Engineer: The target is a DUF177 domain-containing protein from an Elusimicrobiota bacterium, possibly just one domain of it. How does our 63-residue minibinder sit on it?

Target sequence: MIYKTEDILEEEGLSFEGPLPEVPGLGEDLAAGDSAALAGPPWTQFEISVGSKELLLVGSVKVKLKLNCGRCADKFEQEFNQDFEETFPLTQVEINVAEEIRQAVILTLPDKPLCRGNCLGLCPICGANRNTKACGCRQINPTPFGKLKDIIKEREGER

Starting design: DNYFYRYYKKLEILLKKIRRLKRRLKKVGKKNPKAAARIPFMIYKAMKSFKEVFRRFLRRLLN

Folding the sequences together gives this model.
Amino acid sequence: MIYKTEDILEEEGLSFEGPLPEVPGLGEDLAAGDSAALAGPPWTQFEISVGSKELLLVGSVKVKLKLNCGRCADKFEQEFNQDFEETFPLTQVEINVAEEIRQAVILTLPDKPLCRGNCLGLCPICGANRNTKACGCRQINPTPFGKLKDIIKEREGER
Amino acid sequence: DNYFYRYYKKLEILLKKIRRLKRRLKKVGKKNPKAAARIPFMIYKAMKSFKEVFRRFLRRLLN
């Protein structure tokens, strides 16, 4: 989705709504760090308005992602919605809306994806997913520092 | 450490956006009142997002 500024000026603006079958670099950015992936093409709507010295881009993107839970490692899908805005000088020959969408998708990614808000994670002894299996493993009574660690983890799990 | 890459990428995007918007505001100022009113709000939102991402990054380092 690359548009020439001269065409936008000639038409006195631009509007678009629909799927984006290709967003250059997005797959690579999603795979980096956490093995996230697109579960389908992003859906976008945007408008480009013409001002006296700049273009104004306003839009939103909806994307479904395949993610791994940060506590239990299970695969899951989640849909995200992100607004974006940007300005461009009229001297800029081309407007790359796909790049703006790529950045918007990256910004909406959760820092630590969770399959559910109350995910119990993996048993530290046997590795069992505590959301689906009650294991018989018994944890040693925690030291005072164990309670502090639990408090810190609880706050990091919040968005 | 893959979570740290994601924080870094978000901070980079937001910082570049804030810098770009500040330059734009200076150039378009009085000649485009609509953009002059909108751009400061866009900067505010990007700065707010930057601070939140940075705060969460620091909390991750303590873990």
């Amino acid at each position: 989705m690359i548009y020439k500024t001269e065409d936008i000026l000639e038409e006195e603006g631009l509007s678009f709504e629909g799927p984006l079958p290709e967003v250059p670099g997005l797959g690579e950015d999603l795979a980096a760090g956490d093995s996230a992936a697109l579960a389908g093409p992003p859906w976008t709507q945007f408008e480009i308005s013409v001002g006296s010295k700049e273009l104004l881009l306003v839009g939103s993107v909806k994307v479904k992602l395949k993610l791994n839970c940060g506590r239990c490692a299970d695969k899951f899908e989640q849909e995200f919605n992100q607004d974006f805005e940007e300005t461009f000088p009229l001297t800029q020959v081309e407007i790359n809306v796909a790049e703006e969408i790529r950045q918007a998708v990256i910004l909406t990614l959760p820092d630590k994806p969770l399959c559910r808000g109350n995910c119990l994670g993996l048993c530290p002894i046997c590795g069992a997913n505590r959301n689906t299996k009650a294991c018989g493993c018994r944890q040693i009574n925690p030291t005072p520092f164990g309670k502090l660690k639990d408090i810190i983890k609880e706050r990091e799990g919040e968005r | 450490d893959n979570y740290f890459y994601r924080y870094y990428k978000k901070l980079e995007i937001l910082l570049k956006k804030i810098r770009r918007l500040k330059r734009r505001l200076k150039k378009v100022g009085k000649k485009n009142p609509k953009a002059a009113a909108r751009i400061p709000f866009m900067i505010y939102k990007a700065m707010k997002s930057f601070k939140e991402v940075f705060r969460r990054f620091l909390r991750r380092l303590l873990n």

Analyst: Its first helix lays Lys10, Ile13 and Leu14 against a hydrophobic patch formed by the target's Ile106, Leu107 and Leu109. Basic side chains from both binder helices pair with the target's Asp34, Glu85, Glu86 and Asp111. All structures and binding outcomes here come from computation, and none is a measurement.

Engineer: What does Arg6→Gln/Lys10→Gln/Lys27→Gly do?

Analyst: Arg6 forms a salt bridge with target Asp34, Lys10 forms one with Asp111 while lying on the patch, and Lys27 only grazes Lys53. Affinity is expected to stay about the same, so the starting design stays. Gln6 hydrogen-bonds to target Ser35 and the Pro110 backbone, and Gln10 to the backbone of Ile106 and Leu109. These bonds may offset the lost charge pairs.

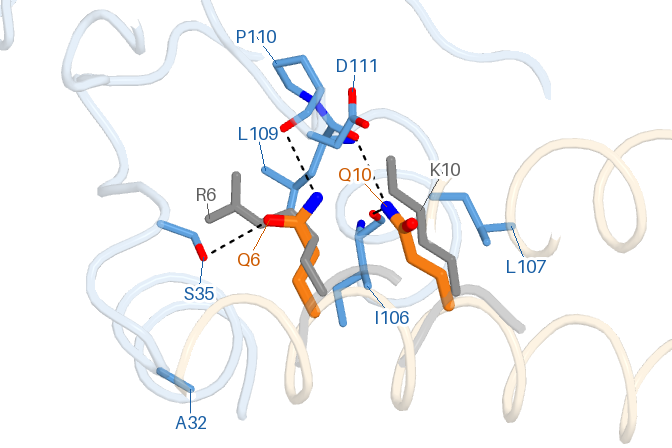
Arg6→Gln/Lys10→Gln near target Ser35, Ile106 and Leu109, with old side chains gray, new ones orange and target residues blue. Throughout, dashed lines are the polar contacts of just the one model drawn; the text follows the consensus of the predictions, so the two can differ.

Engineer: And Tyr3→Leu/Lys9→Arg/Lys10→Phe?

Analyst: Tyr3 rests on target Asp111 and Lys112, Lys9 touches Ile106 near the like-charged Arg102, and Lys10 hydrogen-bonds to the Leu109 backbone. The trial is expected to reduce affinity sharply, and no reliable pose emerges. One possible cause is that phenylalanine cannot donate the hydrogen bond that lysine and glutamine both supply.

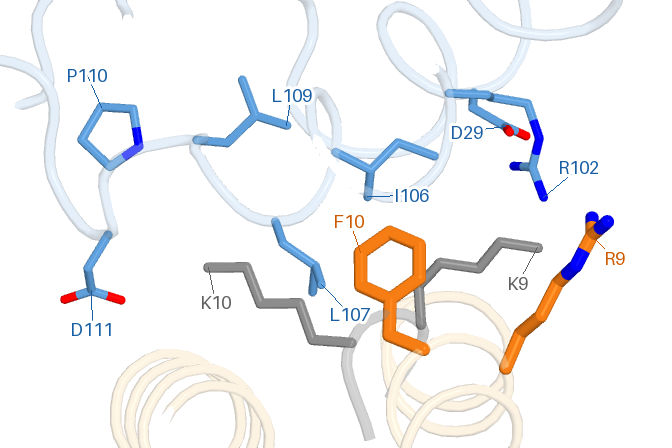
Lys10→Phe/Lys9→Arg beside target Arg102, Ile106, Leu109 and Asp111.

Engineer: What about Asn2→Val/Lys9→Tyr/Arg20→Asn/Arg59→Glu?

Analyst: Asn2 touches target Gly33, Lys9 lies on Ile106, Arg20 pairs with Glu86, and Arg59 has no lasting partner. These swaps are expected to reduce affinity greatly. Tyr9 packs on target Ala32 instead, Asn20 loses contact, and the binder's Arg6 lets go of Asp34. Losing two salt bridges and the Ile106 contact may add up.

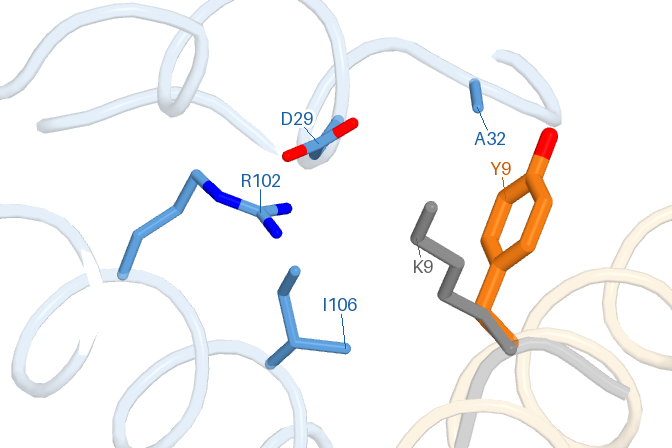
Lys9→Tyr among target Asp29, Ala32, Arg102 and Ile106.

Engineer: How does Lys17→Leu/Arg20→Tyr/Val28→Ile fare?

Analyst: Lys17 and Arg20 both pair with target Glu86, and Lys17 also bonds to the Glu85 backbone. Val28 brushes Lys53 and Glu54. The expected effect is to reduce affinity steeply, with no trustworthy placement of the binder. Removing both positive partners of Glu86 is a plausible reason.

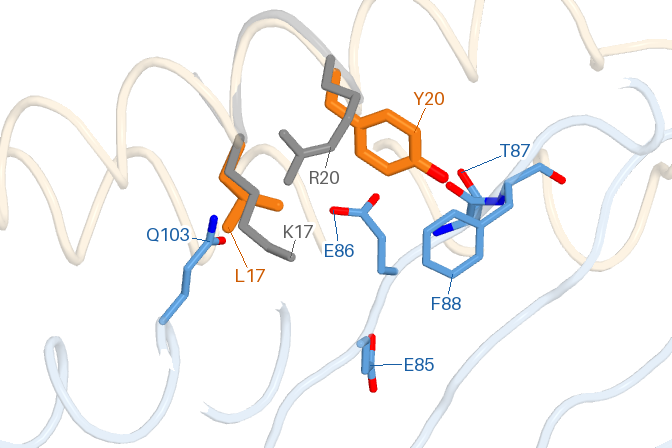
Arg20→Tyr/Lys17→Leu laid onto the earlier pose, near target Glu85, Glu86 and Thr87.

Engineer: Suppose we take Lys17→Arg/Lys31→Glu/Ile39→Leu.

Analyst: Lys17 holds target Glu85 and Glu86, Lys31 skims Ser52 and Lys53, and Ile39 packs against Thr87. This is expected to reduce affinity. Arg17 turns to target Gln103, and Glu31 gains a salt bridge with Lys53. However, Leu39 hardly reaches Thr87 and the binder's Lys10 slips off Leu109, so looser packing may be the cost.

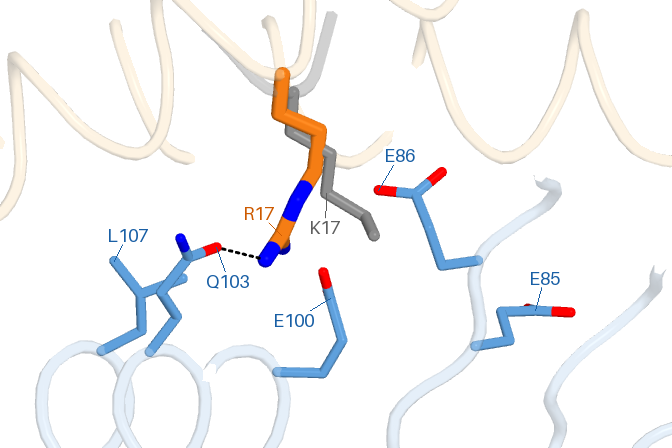
Lys17→Arg with target Glu85, Glu86 and Gln103.

Engineer: What happens with Tyr7→Lys/Ile13→Trp/Lys17→Arg?

Analyst: Tyr7 leans on target Asp111, Ile13 fits against Gln103, Ile106 and Leu107, and Lys17 pairs with Glu86. Together they are expected to reduce affinity severely, leaving the pose uncertain. Tryptophan may be too bulky for the central spot that isoleucine fills, though that swap is not isolated.

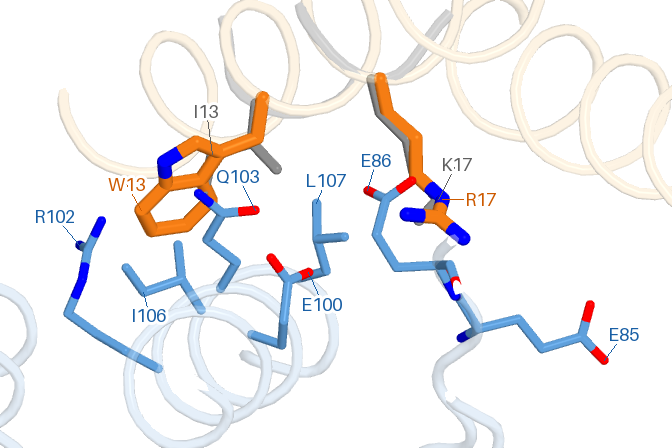
Ile13→Trp/Lys17→Arg laid onto the earlier pose, near target Gln103, Ile106 and Leu107.

Engineer: And Lys27→Glu/Arg56→Ser/Arg59→Glu?

Analyst: Only Arg56 has a firm partner, through a salt bridge with target Asp111. Little change in affinity is expected, and the starting design stays. Ser56 just grazes Asp111, and neither glutamate makes a steady contact. That bridge looks dispensable, perhaps because the binder's Lys10 pairs with the same aspartate.

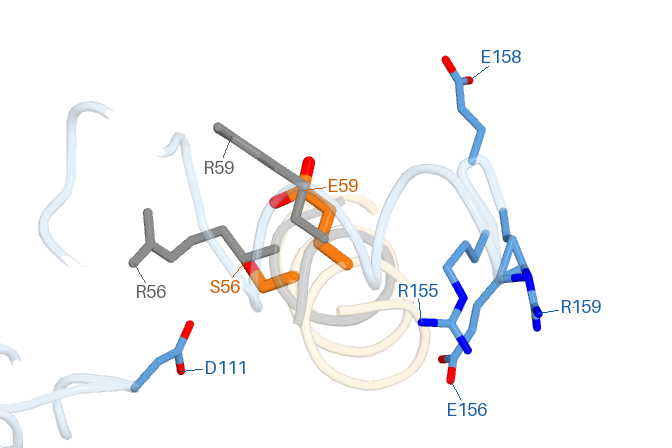
Arg56→Ser/Arg59→Glu with target Asp111, Arg155 and Arg159.

Engineer: What of Tyr7→Asn/Arg38→Tyr/Met42→Tyr/Glu52→Gln?

Analyst: Tyr7 touches target Asp111, Arg38 lies on Leu56 and pairs with Glu85, Met42 covers Glu85 and Glu86, and Glu52 is free. The combination is expected to reduce affinity. Asn7 hydrogen-bonds to target Asp111 and Tyr38 to Glu54, but the Glu85 salt bridge goes and Tyr42 misses Glu86. This acidic strand may prefer a positive partner to aromatic rings.

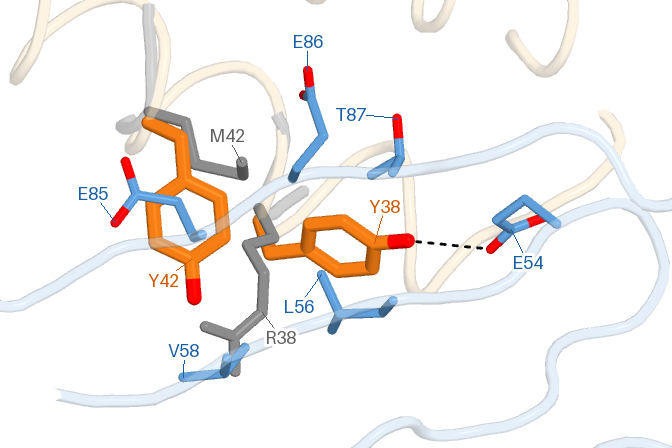
Arg38→Tyr/Met42→Tyr against target Glu54, Leu56, Glu85 and Glu86.

Engineer: How about Asn2→His/Tyr7→Phe/Arg56→Asn?

Analyst: Asn2 sits on target Gly33, while Tyr7 and Arg56 meet Asp111. Expected affinity is essentially unchanged, so nothing carries forward. His2 adds a bond to the target's Gly33 backbone, Phe7 still packs on Asp111, and Asn56 hardly touches it. The tyrosine hydroxyl appears unnecessary here.

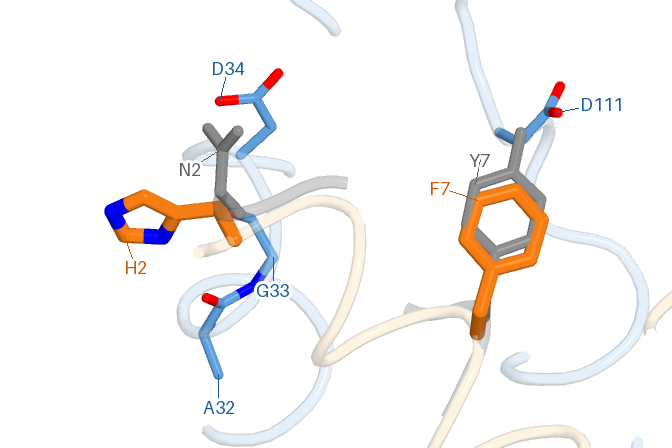
Asn2→His/Tyr7→Phe near target Gly33 and Asp111.

Engineer: What follows from Lys10→Ile/Lys17→His/Asn63→Lys?

Analyst: Lys10 spans the target's patch and reaches Asp111, Lys17 pairs with Glu86, and Asn63 has no steady partner. The swaps are expected to reduce affinity heavily, and the binder finds no dependable pose. As with phenylalanine, isoleucine at position 10 lacks a polar tip, although the change at 17 could contribute.

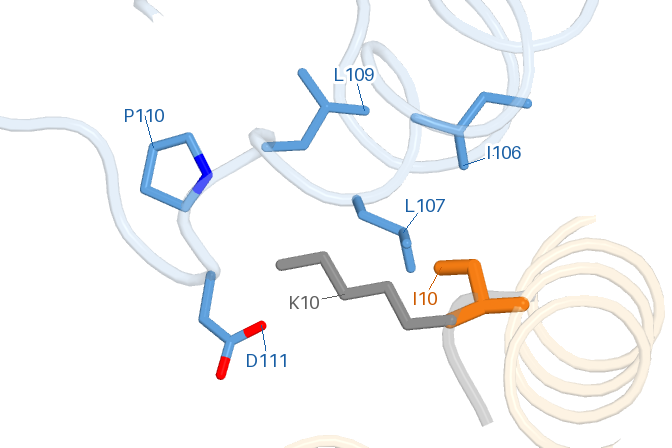
Lys10→Ile beside target Ile106, Leu107, Leu109 and Asp111.

Engineer: And Tyr5→Leu/Lys9→Val/Arg24→Tyr?

Analyst: Tyr5 rests on target Ala32 and Lys9 on Ile106, while Arg24 bonds to Thr87 and touches Pro89. This trial is expected to reduce affinity by a wide margin. The binder shifts: Leu5 and Val9 lose contact, Tyr24 lies on target Leu56 and Thr87, and Arg38 leaves Glu85. New salt bridges form elsewhere, but apparently cannot replace the original anchors.

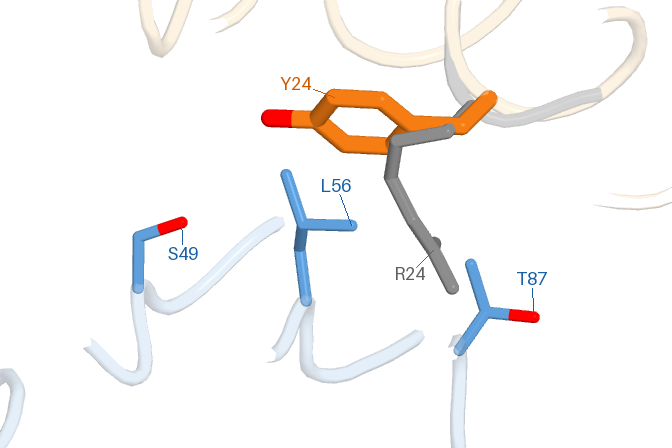
Arg24→Tyr near target Leu56 and Thr87, with the old binder laid onto the new pose.

Engineer: What does Lys9→Gln/Lys17→Leu/Leu21→Met give?

Analyst: Lys9 is close to target Arg102, Lys17 pairs with Glu86, and Leu21 brushes Glu86 and Thr87. It is expected to reduce affinity. Gln9 keeps target Ile106 without the charge repulsion, and Met21 stays marginal. Leu17 cannot make polar bonds with the target, which likely outweighs that relief.

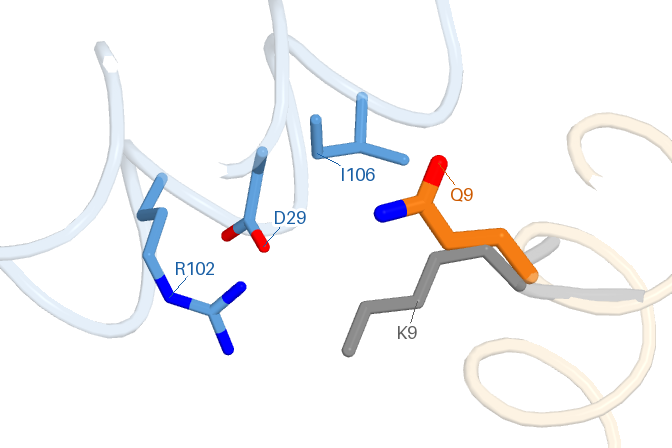
Lys9→Gln with target Asp29, Arg102 and Ile106.

Engineer: What about Asn2→Ile/Leu14→Tyr/Arg56→Gln?

Analyst: Asn2 touches target Gly33, Leu14 packs on Leu107, and Arg56 pairs with Asp111. The set is expected to reduce affinity. Ile2 and Gln56 make little or no contact. Tyr14 still meets target Leu107, but the binder's Lys10 loses Leu109 and its Asp111 bridge, so the larger ring may disturb its neighbor.

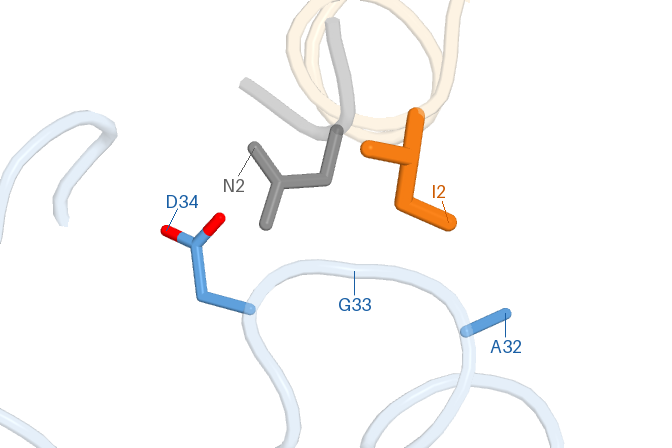
Asn2→Ile near target Ala32, Gly33 and Asp34.

Engineer: How does Asn2→Pro/Arg6→Tyr/Ala35→Leu fare?

Analyst: Asn2 sits on target Gly33, Arg6 pairs with Asp34 and touches Leu109, and Ala35 scarcely reaches Glu54. These swaps are expected to enhance affinity, making this the best design so far. Tyr6 packs among target Leu30, Gly33 and Leu109 and hydrogen-bonds to the backbone of Leu30 and Ala36. Leu35 packs on Glu54, and Pro2 keeps Gly33. A buried ring with a bonded hydroxyl may be worth more than the salt bridge, though the three swaps share the credit.

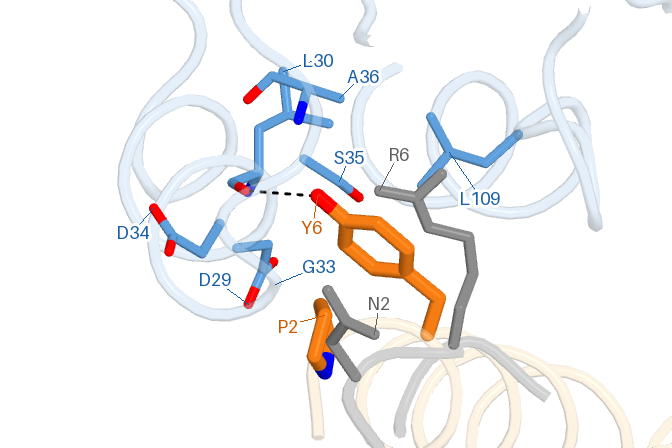
Arg6→Tyr/Asn2→Pro with target Leu30, Gly33, Ala36 and Leu109.

Engineer: From there, what does Tyr6→Glu/Tyr7→Leu/Arg56→Asn do?

Analyst: Tyr6 fills that spot by target Leu30, while Tyr7 now hydrogen-bonds to Asp111 and Arg56 pairs with it. Against the best design so far, this is expected to reduce affinity. Glu6 bonds to target Ser35 and keeps Leu109 but loses Leu30 and Ala36. Asn56 bonds to Asp111, which Leu7 only skims. Losing the ring and adding a negative charge near target Asp34 probably both hurt.

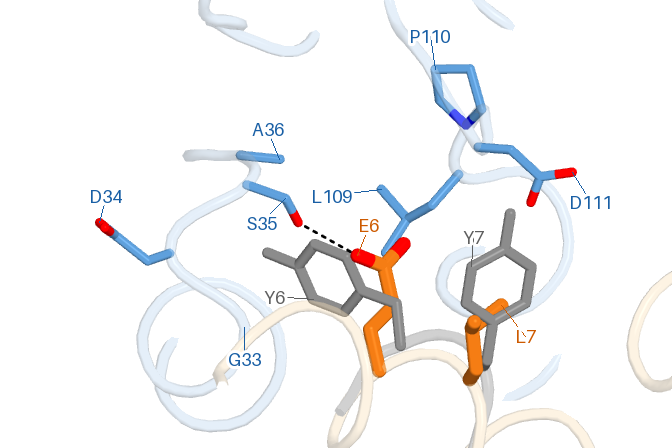
Tyr6→Glu/Tyr7→Leu near target Asp34, Ser35, Leu109 and Asp111.

Engineer: And Tyr7→Met/Ser49→Met/Arg56→Ser?

Analyst: Tyr7 and Arg56 both engage target Asp111, and Ser49 has no steady contact. The trial is expected to enhance affinity and becomes the best design so far. Met7 and Ser56 both touch Asp111, the serine with a hydrogen bond, and Met49 reaches target Leu107. Since Ser56 appeared earlier without a gain, extra hydrophobic cover from Met49 is a plausible but unproven explanation.

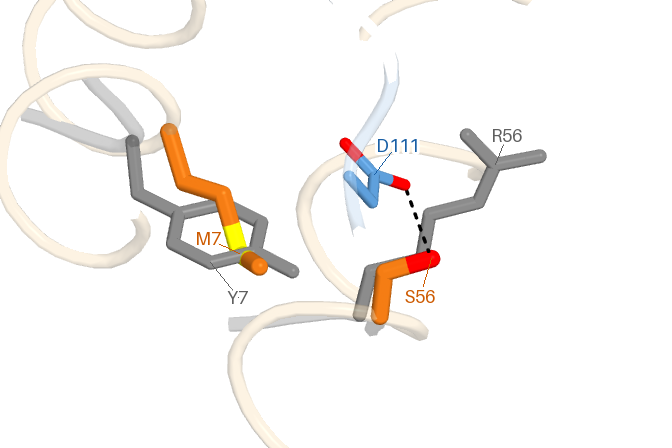
Arg56→Ser/Tyr7→Met beside target Asp111.

Engineer: What about Lys17→Arg/Pro40→Arg/Phe41→Arg/Lys51→Arg?

Analyst: Lys17 holds target Glu85 and Glu86, and the other three have no lasting partners. This combination is expected to enhance affinity, so it is kept. Arg17 bonds to target Gln103, while the other new arginines stay free. Arg17 also appeared in unfavorable trials, and the contacts do not explain the gain well. Removing a proline may steady the second helix, and added positive charge may suit the acidic surface.

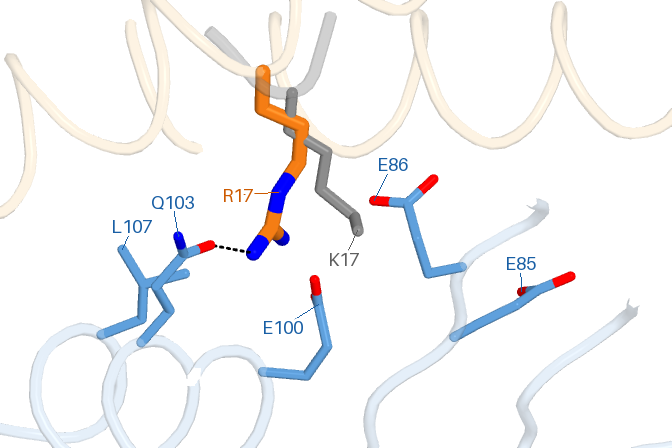
Lys17→Arg among target Glu85, Glu86, Glu100 and Gln103.

Engineer: Which design comes out best overall?

Analyst: That one, which carries the swaps from all three favorable trials. Its modelled interface is confident, and it is expected to bind far more tightly than the start.

Final design: DPYFYYMYKKLEILLKRIRRLKRRLKKVGKKNPKLAARIRRMIYKAMKMFREVFRSFLRRLLN

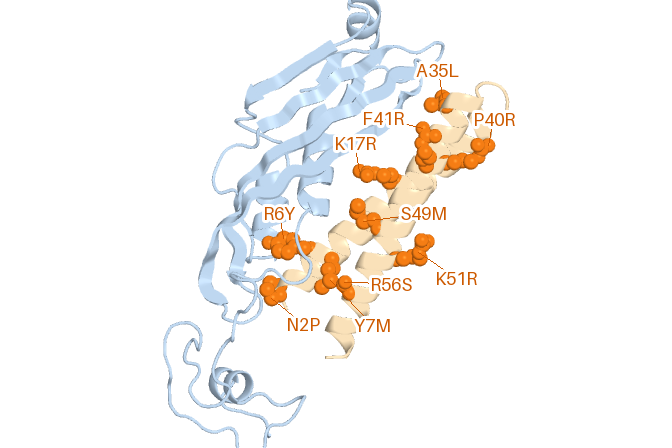
The whole final complex, with the target pale blue, the binder pale orange and side chains that differ from the start as orange spheres.

Engineer: So what does this target want from a binder?

Analyst: The predictions favor aliphatic side chains, the binder's Ile13, Leu14 and Met49, on the patch around target Leu107. Position 10 suits a long side chain with a hydrogen-bond donor for the target's Leu109 backbone, and position 6 a tyrosine reaching the backbone of target Leu30 and Ala36. Arginines at 20, 24 and 38 hold the target strand from Glu85 to Phe88, supported by Met42, with lysine or arginine at 17 and leucine at 35. Positions 2, 7 and 56 are more tolerant.

The predictions argue against purely hydrophobic residues at 10 or 17, large rings at 13 or 14, an acid at 6, and stripping positive charge from the face that meets target Glu85 and Glu86. Every trial replacing the binder's Lys9 also fared worse. Because swaps always came in groups, each of these preferences remains an inference.